# Edits to a nanobody against an Lrp/AsnC family regulator

The target was an Lrp/AsnC family transcriptional regulator from Eubacteriales.

Target sequence: MEIRKEILDILTKDAKIANRHIAAMLGIEEAKVAEEIKAMEDEGIILRYSAVLNTEVMGDLAPAEAFIELKVSPERDFGYNDIARRVYKFPEVTAVYLNSGRCDLIVKVEAKTMKAISQFVWEKLSVLEGVTSTETLFIMRKYKENGEILVEDEKEERLVVTP

Starting nanobody, numbered sequentially along the chain: EVQLVESGGGLVQAGGSLRLFCAASGFTVSEAIMAWLRQAPGKRREWVAMIFPDGGTNYADSVKDRFTISRDNAKNTVSLQMNSLKPEDTAIYFCAARVEDPYIPGLFEQHWGQGTQVTVSS

Co-folded model of the target and the binder:
Amino acid sequence: MEIRKEILDILTKDAKIANRHIAAMLGIEEAKVAEEIKAMEDEGIILRYSAVLNTEVMGDLAPAEAFIELKVSPERDFGYNDIARRVYKFPEVTAVYLNSGRCDLIVKVEAKTMKAISQFVWEKLSVLEGVTSTETLFIMRKYKENGEILVEDEKEERLVVTP
Amino acid sequence: EVQLVESGGGLVQAGGSLRLFCAASGFTVSEAIMAWLRQAPGKRREWVAMIFPDGGTNYADSVKDRFTISRDNAKNTVSLQMNSLKPEDTAIYFCAARVEDPYIPGLFEQHWGQGTQVTVSS
Repeated sequence: MEIRKEILDILTKDAKIANRHIAAMLGIEEAKVAEEIKAMEDEGIILRYSAVLNTEVMGDLAPAEAFIELKVSPERDFGYNDIARRVYKFPEVTAVYLNSGRCDLIVKVEAKTMKAISQFVWEKLSVLEGVTSTETLFIMRKYKENGEILVEDEKEERLVVTP
Repeated sequence: EVQLVESGGGLVQAGGSLRLFCAASGFTVSEAIMAWLRQAPGKRREWVAMIFPDGGTNYADSVKDRFTISRDNAKNTVSLQMNSLKPEDTAIYFCAARVEDPYIPGLFEQHWGQGTQVTVSS
């Protein structure tokens, strides 16, 4: 269990690292690293390996993104889990959270444009049984995500006074 | 306070026409995303049409070419012209608005009217 945590700490920082390097870092056999990684994949602890992208420098390749706050009214027929299940099946939805606070679910959505997000909310989310209100919070700029700072804090204006 | 009040519903024969109106107060319709939705008896609510601030429109496939959403900026109203009505168009029709918060860019609040009944007899 402690070995798994140490392996995961390494992989979440550099998933392309070779098992022999992990083994060297932890002072264990390479075969043991391979065994534990395979086990964690089989157990569904490790779901997949993917790249972390800086969407702020992608220009037109970056999708529009928003958080949608849902207030829901659980009824006799379905509770929060039923509503969440209907929501997470939409391909536009990249995350769904049951949260504390003034709204019940927070849904992250991406689409090609902000208009497409607005249409998705009305066409698919606002009409769901049990959803009583929606608020859309468009992501206007990302400053930091997944531990990565995504902005250059200052376009340096370099007033170069010649030496 | 935002308010939306629908009118123009009623009973109409199949093949007939109706025009629904939505009077808005508390915001300017040309600055909001306006929509019509409907809920038929025993069915889930469905989106029907929308109009964006720039005048662009979108329609559900089931009403395309029969329904037209428009707005009157001088009266601050939105309307839905419904032609070639079918019994399956029978529903309560709701006006809806998504209004950008005046202080928080990118935050849109959704508002609903009370609805107006449209009944299409065969």

Every structure and binding effect described here was predicted by computation, not measured.

## Trial 1: F52->Y + G106->A

F52->Y + G106->A gave a large predicted loss, leaving the starting design as the incumbent. In the binder, F52 of CDR2 had rested against target K115, and G106 of CDR3 had shared a backbone hydrogen bond with target F138. The variant could not be placed reliably on the target, and the trial could not separate the effects of the added hydroxyl and methyl groups.

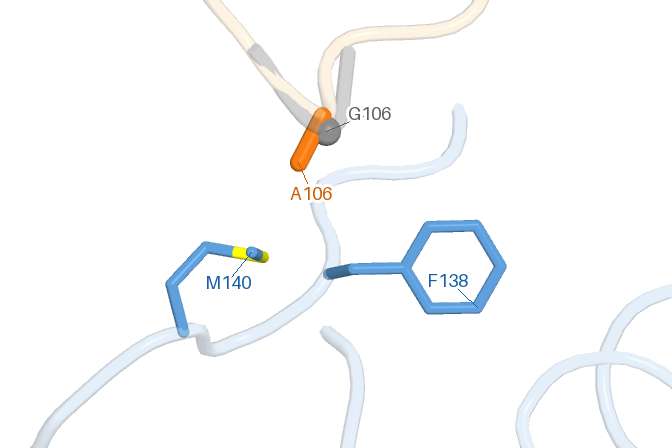
G106->A is shown with the old residue in gray, the new one in orange, and target F138 and M140 in blue. The close-ups each come from a single predicted structure, whose polar contacts are dashed; only those that persist from model to model count as bonds in the text.

## Trial 2: F108->Y + E109->H

With F108->Y + E109->H in CDR3, predicted affinity was higher, and both edits were carried forward. Binder residue 108 kept its backbone hydrogen bond to target T136 and its packing on target F138. Binder E109 had sat near the similarly charged target E135, whereas histidine hydrogen-bonded to that strand residue and lay against it. Relief of repulsion was a plausible cause, although this trial isolated neither edit.

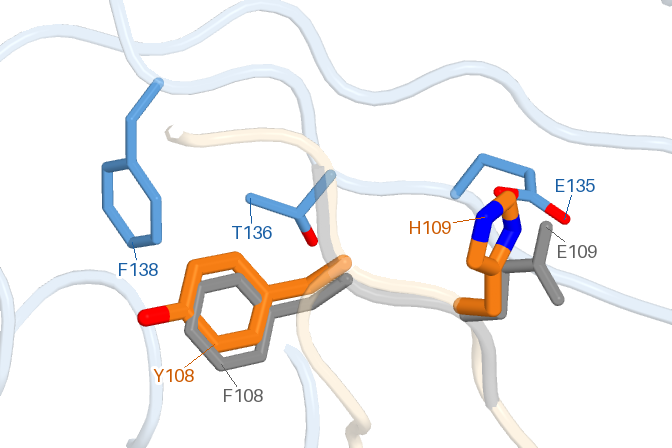
F108->Y + E109->H is shown with target E135, T136 and F138.

## Trial 3: A35->I

A35->I in CDR1 was far inferior to the incumbent by the score. The alanine had nestled against W122 on a target helix, and the variant had no dependable binding pose. There was probably too little room beside the indole ring for a larger, branched side chain.

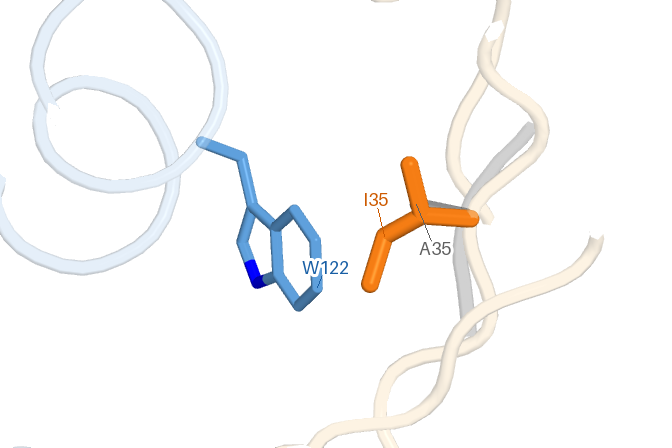
A35->I appears beside target W122.

## Trial 4: F52->S

The F52->S variant was predicted to bind much more weakly. The CDR2 phenylalanine had packed against target K115, and with serine the modelled complex became uncertain. An aromatic ring can cover the hydrocarbon stem of a lysine, which a small polar side chain presumably could not do.

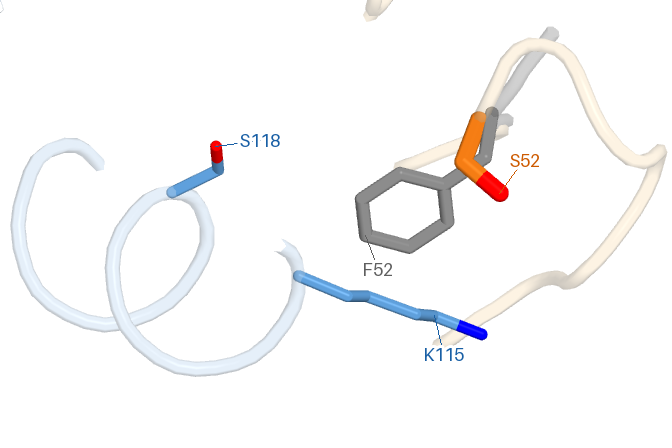
F52->S is drawn with target K115 and S118.

## Trial 5: M50->F + G106->V

A large predicted loss followed M50->F + G106->V. In CDR2, M50 had lain against target Q119 and W122, while G106 in CDR3 had bonded to the backbone of target F138. No trustworthy pose emerged. Either the rigid ring or the branched valine might have crowded the interface.

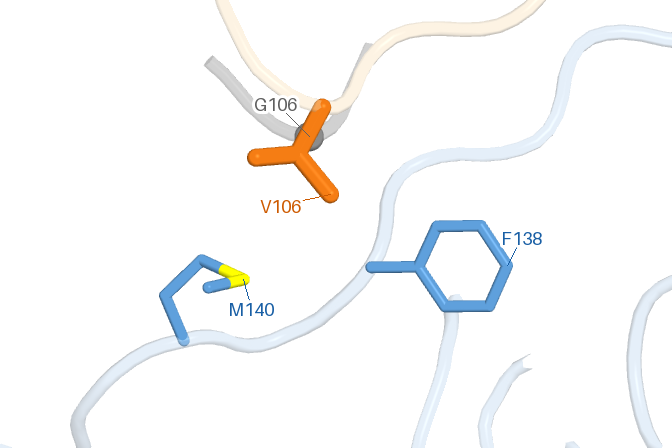
G106->V is shown near target F138 and M140.

## Trial 6: Y108->F

Y108->F left predicted affinity essentially unchanged, and the incumbent kept tyrosine. Both CDR3 residues bonded to the backbone of target T136 and packed against target F138, so the hydroxyl appeared dispensable. This reversal pointed to E109->H as the source of the gain in trial 2.

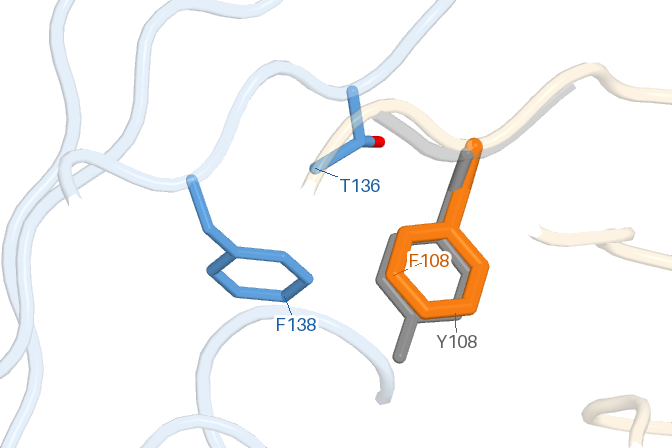
Y108->F appears with target T136 and F138.

## Trial 7: M50->S + Y108->L

M50->S + Y108->L was about level with the incumbent by the score and was not kept. In CDR2, serine only grazed target Q119 and W122, where methionine had packed. In CDR3, leucine preserved the backbone bond to target T136 and lay against both that residue and target F138.

Elsewhere, binder I33 gained packing on target W122 as binder W112 lost it, and binder W47 gained packing on target Q119 as binder N58 lost it. These shifts may have compensated for the smaller side chains.

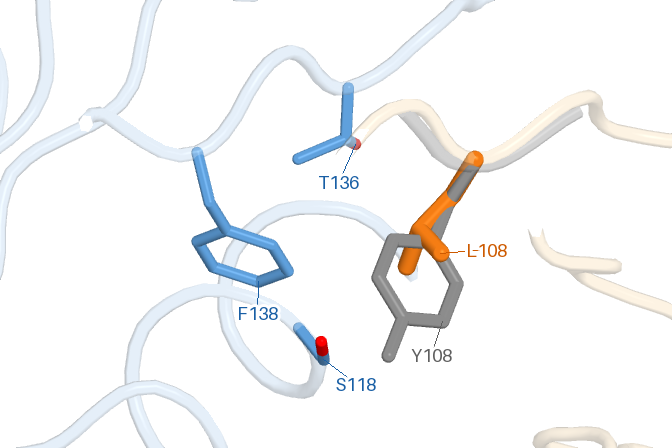
Y108->L is drawn with target S118, T136 and F138.

## Trial 8: G56->E

G56->E was expected to enhance affinity, and the variant became the incumbent. The CDR2 glycine had made no lasting contact with the target, but glutamate formed a salt bridge with K115 on a target helix. The gain probably came from bringing more negative charge to a lysine already paired with binder D54.

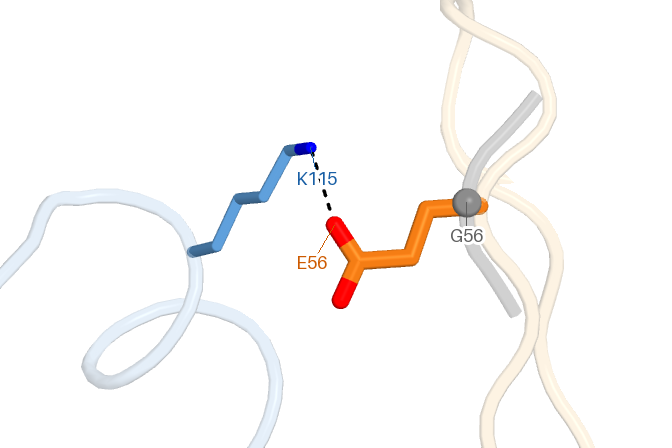
G56->E is shown beside target K115.

## Trial 9: D54->Y

Predicted affinity was much lower with D54->Y. The CDR2 aspartate had formed a salt bridge with target K115, whereas tyrosine found no consistent partner. The neighbouring binder E56 apparently could not stand in for the missing carboxylate.

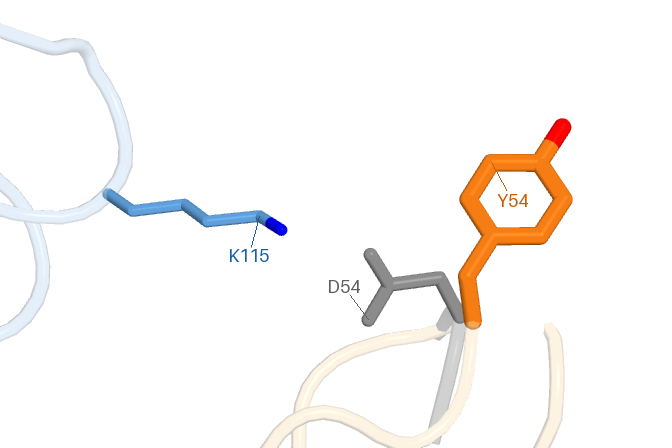
D54->Y appears with target K115.

## Trial 10: F52->Y

On its own, F52->Y was expected to reduce affinity. In the incumbent, this CDR2 phenylalanine packed against target K115 and S118. Tyrosine stayed against the lysine and hydrogen-bonded to its backbone, but no longer packed on the serine. The new bond may not have repaid the lost packing and the cost of stripping water from the hydroxyl.

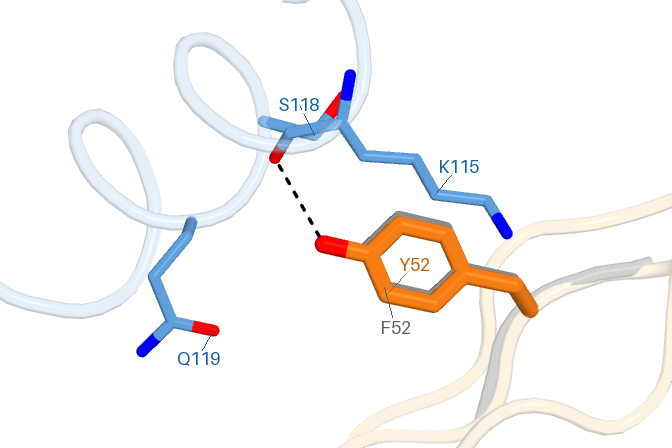
F52->Y is drawn with target K115, S118 and Q119.

## Trial 11: Y108->F

Y108->F, now made in a binder carrying E56, again produced no appreciable predicted change, so tyrosine stayed. The backbone bond to target T136 and the packing on target F138 both persisted, and neither required a hydroxyl.

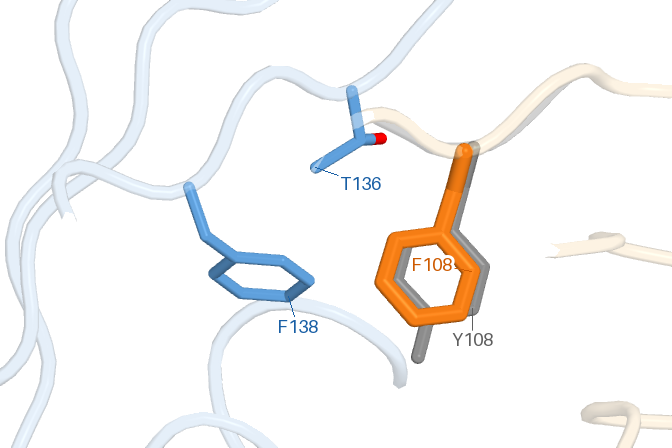
Y108->F is shown alongside target T136 and F138.

## Trial 12: I33->R

I33->R in CDR1 brought a large predicted loss. The isoleucine had only brushed target S118 and W122, yet the variant could not be positioned with confidence. Such light contacts did not explain the result, although a long, charged side chain may have been hard to accommodate near the tryptophan.

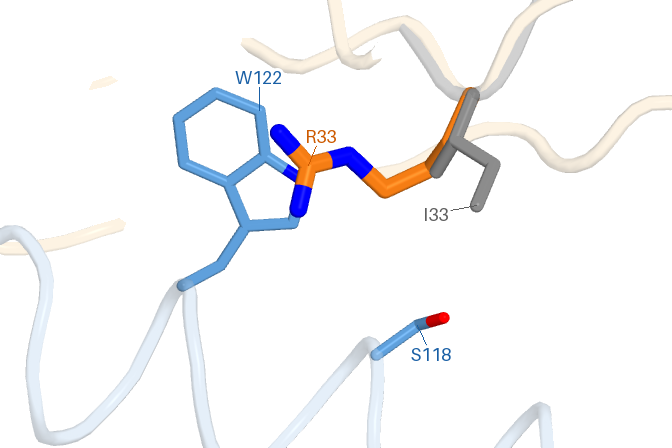
I33->R is shown with target S118 and W122, with the variant laid onto the earlier design's pose.

## Trial 13: R98->G

The R98->G variant was predicted to bind more tightly and replaced the incumbent. The CDR3 arginine had packed against target V121 and W122 and hydrogen-bonded to target T134 and T136. Glycine scarcely reached the tryptophan, while binder Q110 gained a hydrogen bond to the backbone of target T134.

Arginine's contacts may have been worth less than the cost of fitting its long, positively charged side chain into this site. Its removal may also have let the loop settle against the target strand.

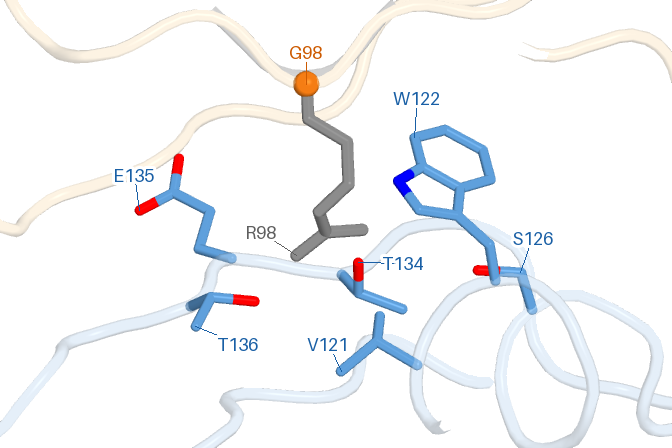
R98->G is drawn with target V121, W122, S126, T134, E135 and T136.

## Trial 14: G106->A

G106->A alone was roughly neutral by the score and was not adopted. The CDR3 backbone bond to target F138 survived, and the methyl group added packing on target M140. Glycine was therefore not essential here. Together with trial 10, this made F52->Y the likelier liability in trial 1, though the surrounding design differed and that earlier loss was larger.

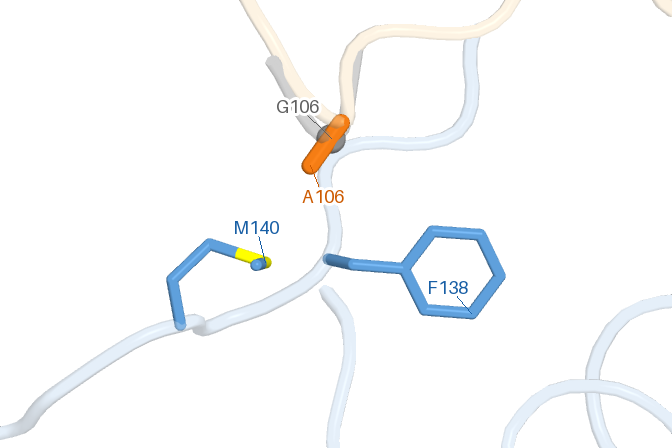
G106->A appears with target F138 and M140.

## Trial 15: F52->W + G98->Q

After F52->W + G98->Q, predicted affinity was about the same, and the incumbent stood. In CDR2, tryptophan kept the packing on target K115 and extended it to target S118. In CDR3, glutamine lay against target W122, which glycine had hardly touched, and hydrogen-bonded to it and to target T136. The added contacts brought no net benefit, although one edit could have masked the other.

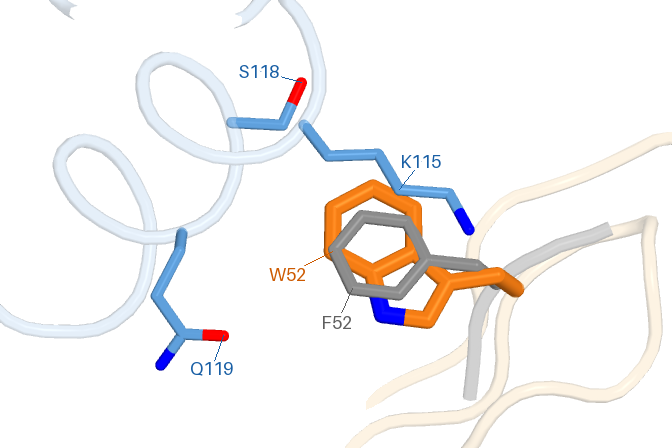
F52->W is shown with target K115, S118 and Q119.

## Trial 16: G98->E + Y108->F

G98->E + Y108->F in CDR3 gave neither a predicted gain nor a loss and was not retained. Glutamate went beyond glycine's glancing contact, packing on target W122 and hydrogen-bonding to target S118, W122 and T136. Binder residue 108 kept its contacts with target T136 and F138. However, binder A35 and M50 lost their packing on target W122, which may have offset the new bonds.

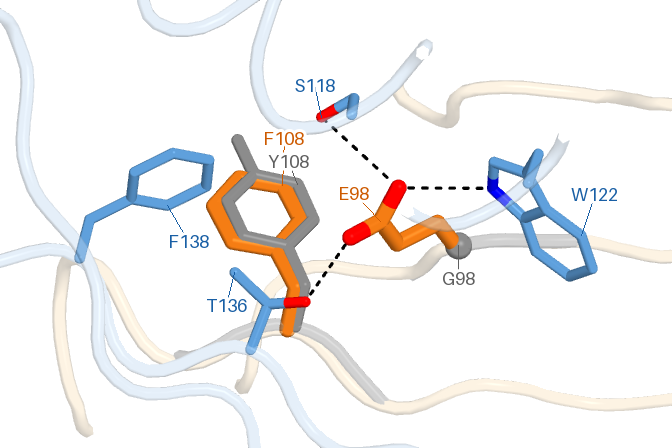
G98->E + Y108->F is drawn with target S118, W122, T136 and F138.

## Trial 17: A97->Y

A97->Y in CDR3 was inferior by the score. Both residues only skimmed target W122, so the effect seemed indirect. Binder Q110 lost its hydrogen bonds to target S126 and the target T134 backbone, bonding instead to the side chain and backbone of target T136. Binder W112 also came to rest on target T132. The bulky ring may have pushed the loop into a less favorable arrangement.

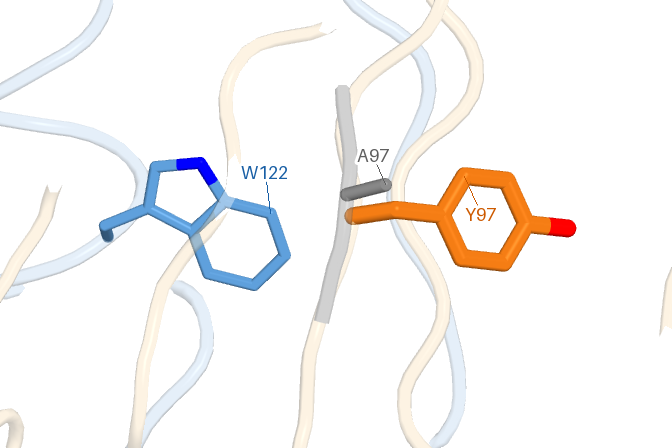
A97->Y appears beside target W122.

## The final design

The best design came from trial 13 and carried G56->E + R98->G + F108->Y + E109->H. It was far superior to the start by the score, and its interface was modelled with confidence.

Final sequence: EVQLVESGGGLVQAGGSLRLFCAASGFTVSEAIMAWLRQAPGKRREWVAMIFPDGETNYADSVKDRFTISRDNAKNTVSLQMNSLKPEDTAIYFCAAGVEDPYIPGLYHQHWGQGTQVTVSS

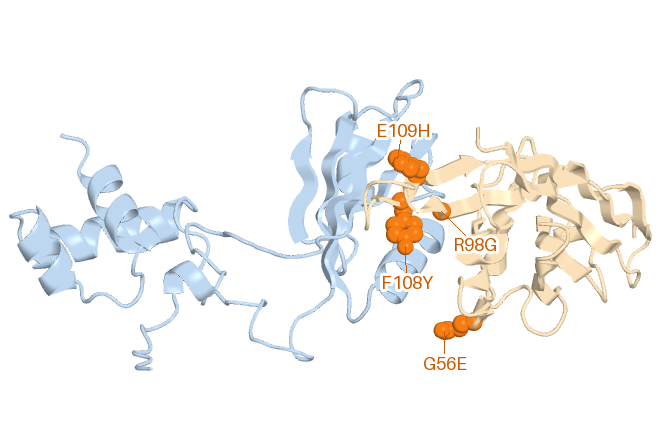
The whole final complex is shown with the target in pale blue, the binder in pale orange, and side chains that differ from the start as orange spheres.

## What the predictions favored against this target

Around target W122, the predictions favored a close-fitting, mostly nonpolar surface, which included binder A35, L37, W47, M50, A96 and W112. Isoleucine at binder position 35, arginine at 33 and tyrosine at 97 were disfavored. At binder position 98, glycine was preferred to arginine. Glutamine and glutamate were tolerated there in paired edits, so avoiding arginine seemed to matter more than being small.

At target K115, the predictions favored acidic side chains at binder positions 54 and 56 and an aromatic ring at 52. Phenylalanine served there and tryptophan was tolerated in a paired edit, while tyrosine brought a predicted loss and serine a large one.

Along the target strand from T134 to F138, the favored designs kept backbone hydrogen bonds from binder positions 106 and 108, with binder Q110 bonding to target S126 and T134. Binder position 106 accepted glycine or alanine, and 108 accepted tyrosine, phenylalanine or, in a paired edit, leucine. At binder position 109, the predictions favored histidine as a hydrogen-bonding partner for target E135, and disfavored facing that glutamate with another negative charge.